The target is Holliday junction resolvase.

Target sequence: MKLKIEIEGIPPSVNHAYRKRGNGYGMYMTATAREFKEYVHYLAVKAMRKAKWTRLPNDKSFYKMKVYFYFKNRRHPDPNNLLKILIDALEGVVFENDRNIDIETNSSITGENKTLVVFEK

Starting nanobody, numbered sequentially along the chain: EVQLVESGGGLVQAGGSLRLSCAASGFDFPPYKMGWYRQAPGKQRVVVASISMYGMTDYPDSVKGRFTISRDNAKNTVYLQMNSLKPEDTAVYYCAKMTPDFSDTYIHWGQGTQVTVSS

Folding the sequences together gives this model.
Amino acid sequence: MKLKIEIEGIPPSVNHAYRKRGNGYGMYMTATAREFKEYVHYLAVKAMRKAKWTRLPNDKSFYKMKVYFYFKNRRHPDPNNLLKILIDALEGVVFENDRNIDIETNSSITGENKTLVVFEK
Amino acid sequence: EVQLVESGGGLVQAGGSLRLSCAASGFDFPPYKMGWYRQAPGKQRVVVASISMYGMTDYPDSVKGRFTISRDNAKNTVYLQMNSLKPEDTAVYYCAKMTPDFSDTYIHWGQGTQVTVSS
Repeated sequence: MKLKIEIEGIPPSVNHAYRKRGNGYGMYMTATAREFKEYVHYLAVKAMRKAKWTRLPNDKSFYKMKVYFYFKNRRHPDPNNLLKILIDALEGVVFENDRNIDIETNSSITGENKTLVVFEK
Repeated sequence: EVQLVESGGGLVQAGGSLRLSCAASGFDFPPYKMGWYRQAPGKQRVVVASISMYGMTDYPDSVKGRFTISRDNAKNTVYLQMNSLKPEDTAVYYCAKMTPDFSDTYIHWGQGTQVTVSS
């Protein structure tokens, strides 16, 4: 059973999604990151309804999450820096806890920024 | 195809009000940030209002308190209420769909509607 989430664009990098608090404690989410999470939340819920997908439980299993990043050009962010906000956006929506998620990433340069996320169970 | 059709422009005296509408089609409307931009003759197109999926708005100081953006996700429509209009507000007003590419922003534009504020 597969869930496919098609995202226009790529996630903001971790450096653009989170900022350190002025007091030195903790991090806060930027407006850009919050907007990304809202967008992905909408897309994920819509895709889950269409696929009749139930949220993946916090259990003993590992569930595969395949992420495909399509980049506009060679000046793309490091793909490893794009995963944090993407995982944060899907947690509590598609899955309960990222401890149960086994992630595989694939990247290519295609001329247009896009992200495809596929869950298998 | 993305289509944005603006209406409600026209000639109005200074101090008057206008309400612009933008009918959106060709895409799943709710998740996209929407905006209004304006372009005065010989000038670059600039933002005058934006509204997020959940209704968070933003305005430059030049129109804050006078302009109000709103959206109706059920009708795929965006509005701009413009009050206390000044001759400086004379411009073509464009509805905008902001594609959420968070590393690079694409904007889809409507054809625009002329707003002329006479003194």

All structures and binding outcomes described here are computational predictions, not measurements.

## Variant 1: F102G

Replacing the binder's Phe102, in CDR3, with glycine is expected to help. The phenyl ring rests against target Pro12 and Thr32, whereas Gly102 makes no lasting contact. The lost packing does not explain the gain, though the ring may be an awkward fit, or glycine may let the loop settle more easily. This variant becomes the parent.

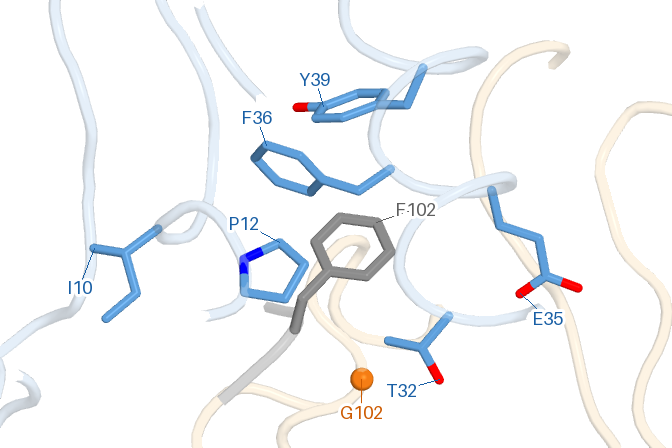
F102G near target Pro12, Thr32 and Phe36, with the old side chain in gray, the new residue in orange and target residues in blue. Each close-up shows one of several predicted models, with close polar atoms joined by dashes; the text follows the consensus of the predictions, so the two can differ.

## Variant 2: K33Y + T105E

K33Y in CDR1 and T105E in CDR3 are together expected to hurt badly. In the parent, Lys33 forms a salt bridge with Glu35 on a target helix, and Thr105 has no stable partner. The variant cannot be placed reliably on the target. Removing a positive charge and adding a negative one may suit the acidic Glu35 poorly, but neither replacement is tested alone. The parent is kept.

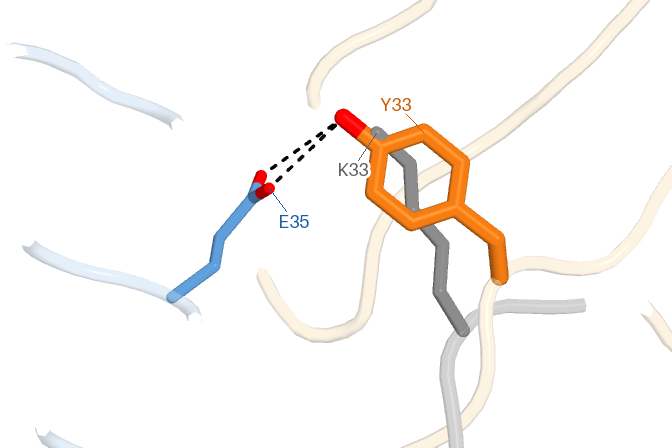
K33Y beside target Glu35.

## Variant 3: Y32K + Y54I

The prediction for Y32K in CDR1 with Y54I in CDR2 is that they hurt severely. Binder Tyr32 hydrogen-bonds to Glu8 on a target strand and lies against target Tyr39, while binder Tyr54 leans on target Glu38. Lysine could in principle pair with Glu8, but no dependable binding mode emerges. Losing both aromatic rings plausibly removes too much surface facing the helix, and neither replacement is retained.

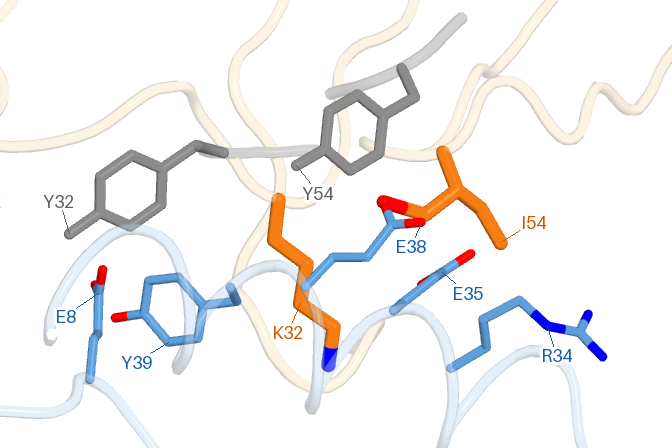
Y32K + Y54I with target Glu8, Glu38 and Tyr39.

## Variant 4: P30M + M53R

Combining P30M in CDR1 with M53R in CDR2 is expected to hurt greatly. The parent's Pro30 and Met53 both touch target Tyr42, and Met53 also reaches target Glu38. The variant's placement is uncertain, so its contacts cannot be read. A charged arginine may be a poor substitute for methionine in this packing, although the change at position 30 could contribute. The parent stands.

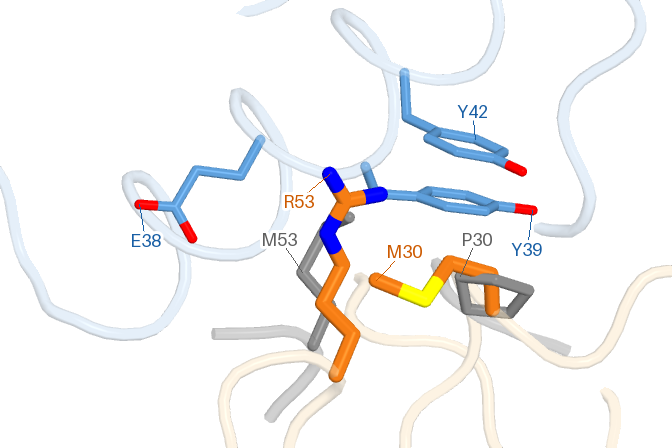
P30M + M53R around target Glu38, Tyr39 and Tyr42.

## Variant 5: P31L + K97V

P31L in CDR1, paired with K97V in CDR3, is predicted to hurt by a wide margin. Binder Pro31 sits against target Tyr39 and Tyr42, and binder Lys97 makes a salt bridge with target Glu8. Leucine lacks proline's compact ring, and valine cannot form an ion pair. Either loss could explain why no convincing complex is modelled. Both replacements are dropped.

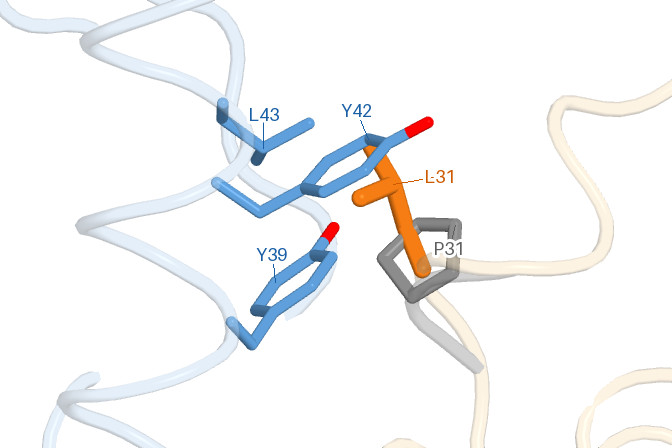
P31L near target Tyr39, Tyr42 and Leu43, with the variant laid onto the parent's pose.

## Variant 6: M56R + G102S

M56R in CDR2 and G102S in CDR3 are expected to help. Neither Met56 nor Gly102 of the parent engages the target consistently. Arg56 now forms a salt bridge with target Glu35, and Ser102 just grazes target Pro12 and Thr32. Added positive charge facing the helix's glutamates is a reasonable explanation, though the credit cannot be divided between the replacements. The pair is carried forward as the new parent.

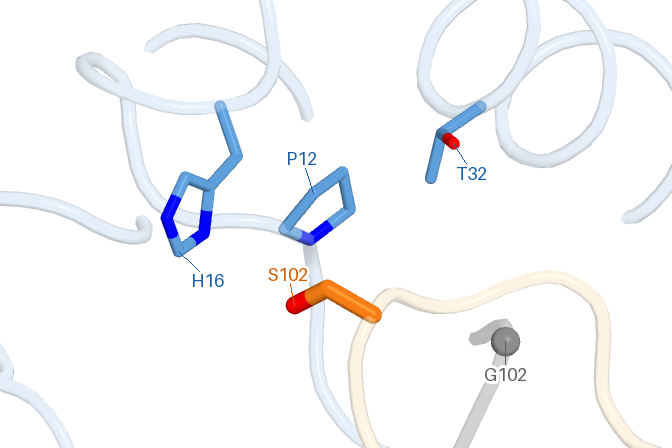
G102S near target Pro12, His16 and Thr32.

## Variant 7: Y106S

Y106S in CDR3 is expected to make little difference. The binder's Tyr106 contacts target Glu8 and Glu112 and hydrogen-bonds to the latter. The much shorter serine keeps none of this, which suggests that these interactions add little overall, perhaps because water serves the glutamates about as well. The parent keeps Tyr106.

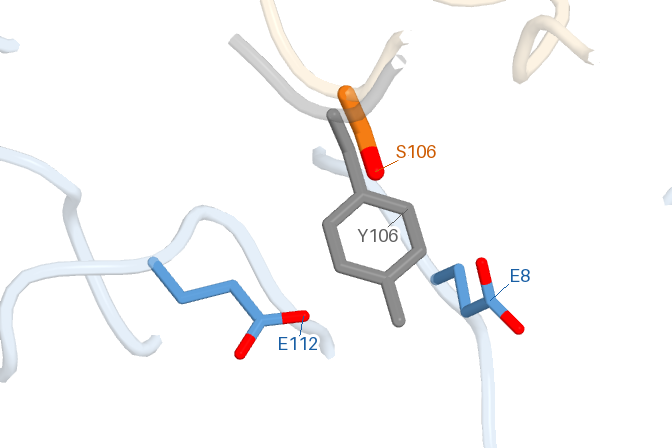
Y106S with target Glu8 and Glu112.

## Variant 8: P30F + Y32M

Predicted binding is about unchanged by P30F + Y32M, both in CDR1. Phe30 takes over proline's contact with target Tyr42. Met32 stays against target Tyr39 but gives up the tyrosine's hydrogen bond and packing with target Glu8, while binder Met53 gains contact with target Glu38. Both positions seem to accept other hydrophobic side chains, unless a gain at one masks a loss at the other. The parent stays as it is.

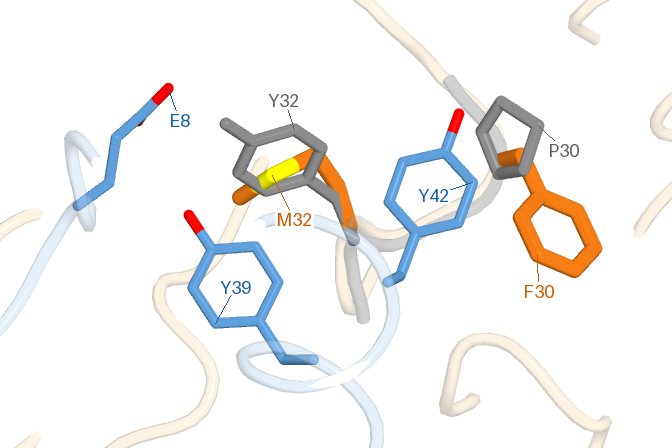
P30F + Y32M beside target Glu8, Tyr39 and Tyr42.

## Variant 9: P31M

On its own, P31M in CDR1 is expected to hurt sharply. The parent's Pro31 lies against target Tyr42, and with methionine there the binder finds no well-defined position. Proline both restricts the backbone and presents a compact ring to the aromatic side chain. A long, flexible residue probably fills neither role, so Pro31 remains.

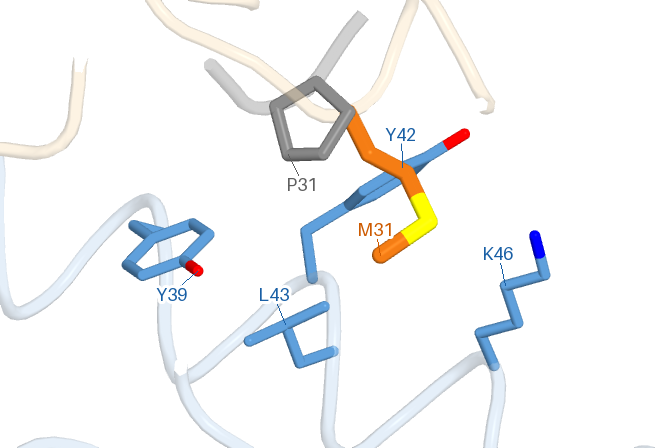
P31M among target Tyr39, Tyr42, Leu43 and Lys46.

## Variant 10: D28F + P100F

D28F in CDR1 with P100F in CDR3 is predicted to hurt heavily. Binder Phe28 still touches target Tyr42 and Lys46, but loses aspartate's hydrogen bond to the first and salt bridge to the second. Binder Pro30 also comes away from Tyr42. Phe100 keeps proline's contacts with target Glu35 and Tyr39, adding Phe36 and a backbone hydrogen bond with Ile10. These additions may fail to offset the losses in CDR1, or the larger ring may itself strain CDR3. The pair is set aside.

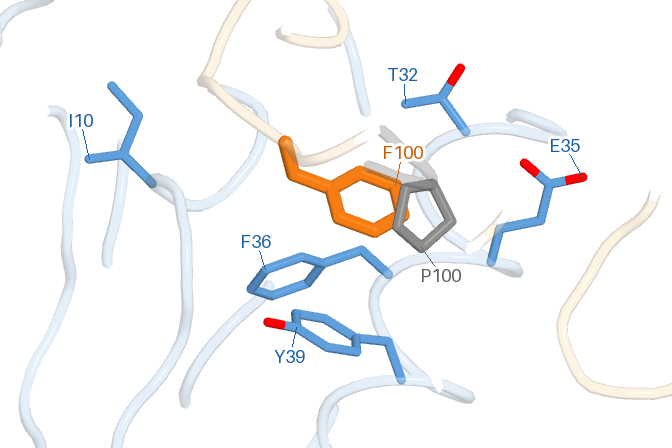
P100F with target Ile10, Glu35, Phe36 and Tyr39, the old binder laid onto the new pose.

## Variant 11: P30V + T105Y

Together, P30V in CDR1 and T105Y in CDR3 are expected to help. Val30 preserves the packing against target Tyr42, and Tyr105 reaches far enough to hydrogen-bond to target Glu35, where threonine had no regular partner.

Other contacts rearrange. Binder Lys33 now rests against Glu35, while binder Arg56 gives up its salt bridge there and lies along target Arg34. Binder Asp101 gains a hydrogen bond to target Asn113. The binder's Tyr32 and Ser52 lose their packing against Glu8 and Glu35, respectively. The benefit could come from either replacement or from this wider adjustment. This variant becomes the parent.

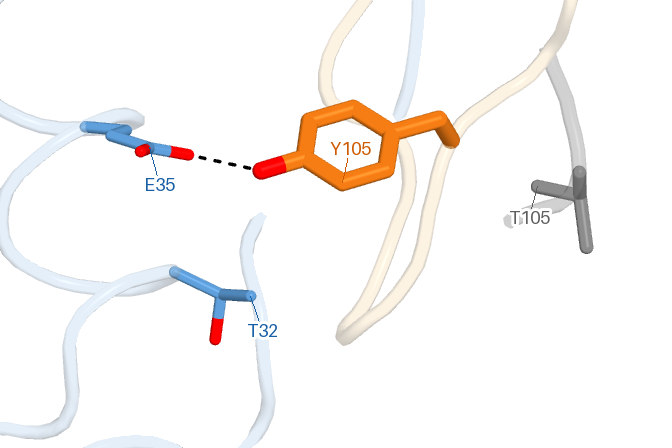
T105Y near target Thr32 and Glu35, the old binder laid onto the new pose.

## Variant 12: D101K + S102Y

The neighboring CDR3 replacements D101K + S102Y are expected to hurt a great deal. In the parent, Asp101 hydrogen-bonds to target Asn113 and the backbone of target Ile10, and Ser102 pairs its own backbone with that of Ile10. Lys101 only brushes Ile10, and Tyr102 lies against target Pro77 instead. Although binder Pro31 gains contact with target Tyr39, losing the hydrogen bonds to the target's loops probably matters more. The parent is retained.

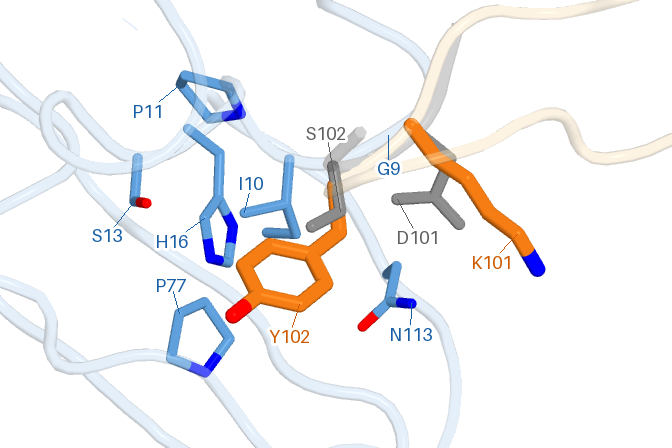
D101K + S102Y with target Gly9, Ile10, Pro77 and Asn113.

## Variant 13: D28W

The single CDR1 replacement D28W is predicted to hurt severely. Binder Asp28 hydrogen-bonds to target Tyr42 and forms a salt bridge with target Lys46. With tryptophan, no trustworthy arrangement of the complex is found. The site appears to favor a small carboxylate over a bulky neutral ring, though size and charge cannot be separated here. Asp28 stays.

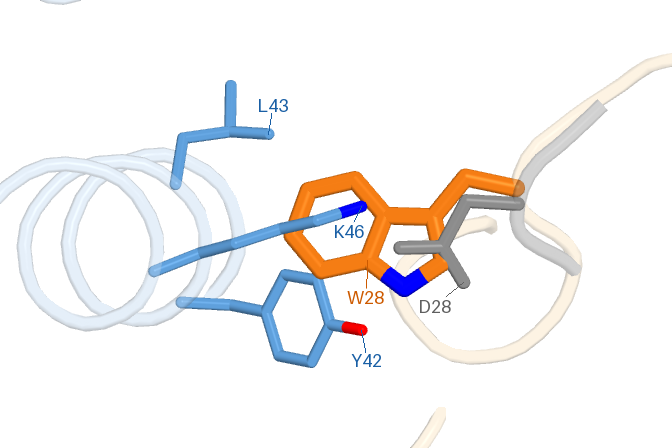
D28W near target Tyr42, Leu43 and Lys46, with the variant laid onto the parent's pose.

## Variant 14: K97Y

Changing CDR3's Lys97 to tyrosine is expected to hurt greatly. The salt bridge with target Glu8 disappears, and Tyr97 finds no lasting contact in its place. Binder Arg56 also leaves target Arg34. Since this replacement comes alone, it suggests that the ion pair with Glu8 is important, in keeping with the earlier variant containing K97V. The parent keeps its lysine.

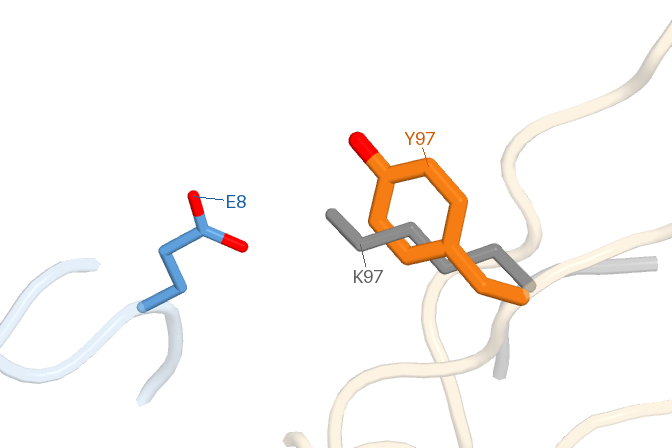
K97Y beside target Glu8.

## Variant 15: D28Q + S103R

D28Q in CDR1 plus S103R in CDR3 is expected to hurt. Gln28 hydrogen-bonds to target Tyr42 and Lys46 but, being neutral, loses the salt bridge. Arg103 retains serine's hydrogen bond and packing with target His16, yet brings its positive charge close to target Arg19. Contact between binder Arg56 and target Arg34 is lost too. Less favorable electrostatics at either replaced position could account for the result, and neither change is adopted.

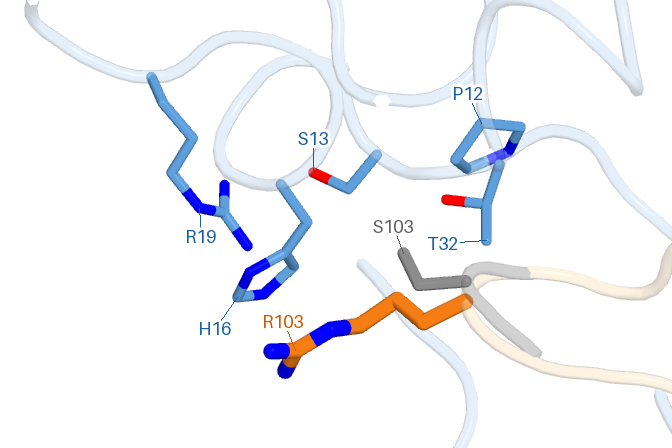
S103R with target Ser13, His16 and Arg19.

## Variant 16: Y32L + S102E

The combination of Y32L in CDR1 and S102E in CDR3 is predicted to hurt. Leu32 remains against target Tyr39 but has no hydroxyl for target Glu8. Glu102 keeps the backbone bond with target Ile10, adds hydrogen bonds to Ser13 and His16, and touches Pro12 and Pro77.

Among other shifts, binder Asp104 gains a hydrogen bond to target Thr32, binder Arg56 loses a salt bridge with target Glu38, and binder Asp101 loses its bond to target Asn113. The new contacts may not repay these losses and the cost of partly burying a glutamate. The parent is unchanged.

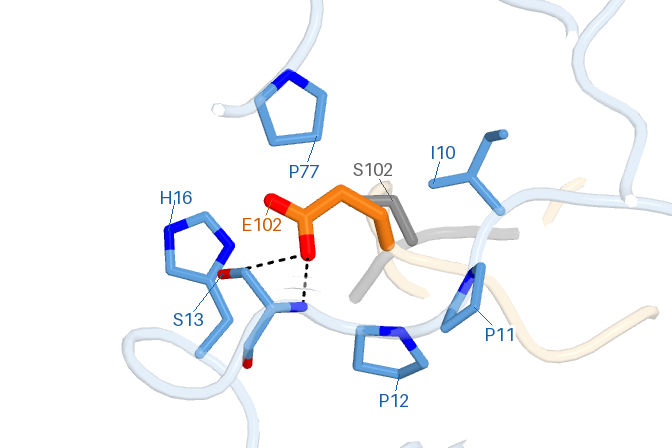
S102E among target Ile10, Pro12, Ser13, His16 and Pro77.

## Variant 17: D28E + D101F

D28E in CDR1 alongside D101F in CDR3 is expected to hurt badly. Glu28 reproduces aspartate's hydrogen bond to target Tyr42 and salt bridge with target Lys46. Phe101 touches target Ile10, Pro77 and Asn113 but lacks the hydrogen bonds of Asp101, and binder Ser102 no longer packs against Ile10. The contacts point toward position 101, although a cost from the longer Glu28 cannot be excluded. Neither is carried forward.

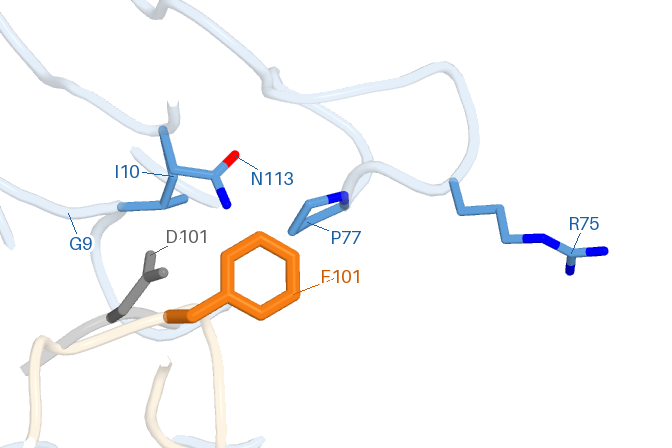
D101F with target Gly9, Ile10, Pro77 and Asn113.

## Variant 18: P31V

P31V in CDR1 is predicted to hurt by a large margin. Where proline touches only target Tyr42, valine also reaches Tyr39 and Leu43, and binder Thr99 gains contact with Tyr39. However, binder Asp28 loses its hydrogen bond and packing with Tyr42, and binder Arg56 parts from target Arg34. Proline may hold CDR1 in the shape that positions Asp28, which would also fit the leucine and methionine variants. The parent is kept.

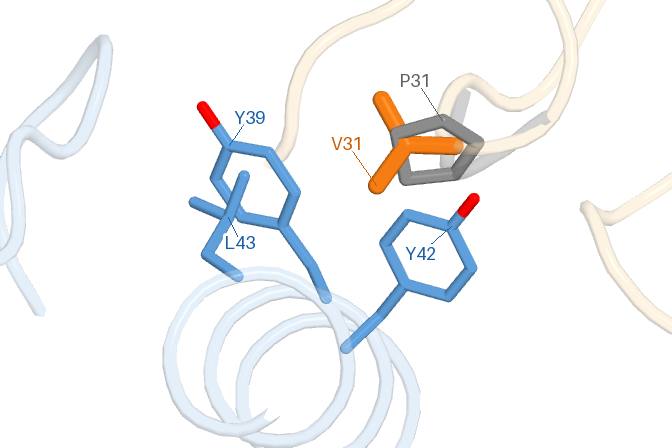
P31V beside target Tyr39, Tyr42 and Leu43.

## The best design and what the target favors

The highest-ranked design is variant 11. It differs from the start by P30V + M56R + F102S + T105Y, a set expected to help greatly.

Final sequence: EVQLVESGGGLVQAGGSLRLSCAASGFDFVPYKMGWYRQAPGKQRVVVASISMYGRTDYPDSVKGRFTISRDNAKNTVYLQMNSLKPEDTAVYYCAKMTPDSSDYYIHWGQGTQVTVSS

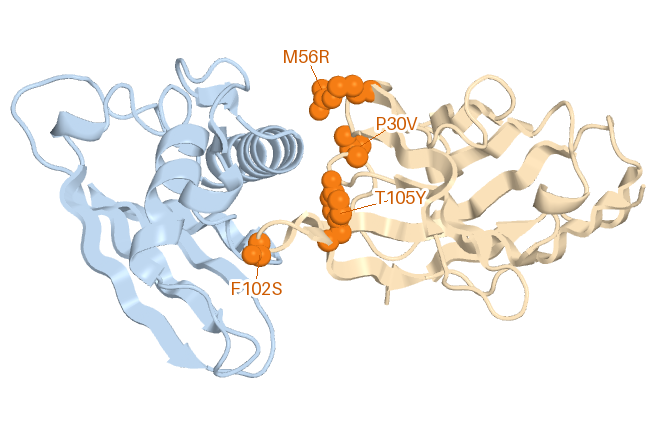
The whole final complex, with the target in pale blue, the binder in pale orange and the side chains that differ from the start as orange spheres.

Along the target helix, the predictions favor an aspartate at binder position 28, facing Tyr42 and Lys46, and a proline at 31 against Tyr42. Position 30 seems more permissive, with proline, valine and phenylalanine all reaching that ring. Binder Tyr32, Met53, Tyr54 and Pro100 supply further packing across target Phe36, Glu38, Tyr39 and Tyr42, though none is tested alone.

For the target's glutamates, the models favor positive charges and hydrogen-bond donors. The clearest case is binder Lys97 with Glu8. In the best design, binder Lys33 and Tyr105 also meet Glu35, and Arg56 pairs with Glu38. Around target Ile10, His16 and Asn113, they favor small polar CDR3 residues: Asp101, Ser102 and Ser103. Position 106 appears to matter little.

The predictions argue against replacing Pro31 or Lys97 and against aromatic bulk at 28. Mostly on the evidence of paired replacements, they also disfavor removing the charge of Lys33 or Asp101, placing a large side chain at 102, or bringing a positive charge near target Arg19. Overall, they favor preserving loop shape and well-placed polar interactions over simply touching more of the target.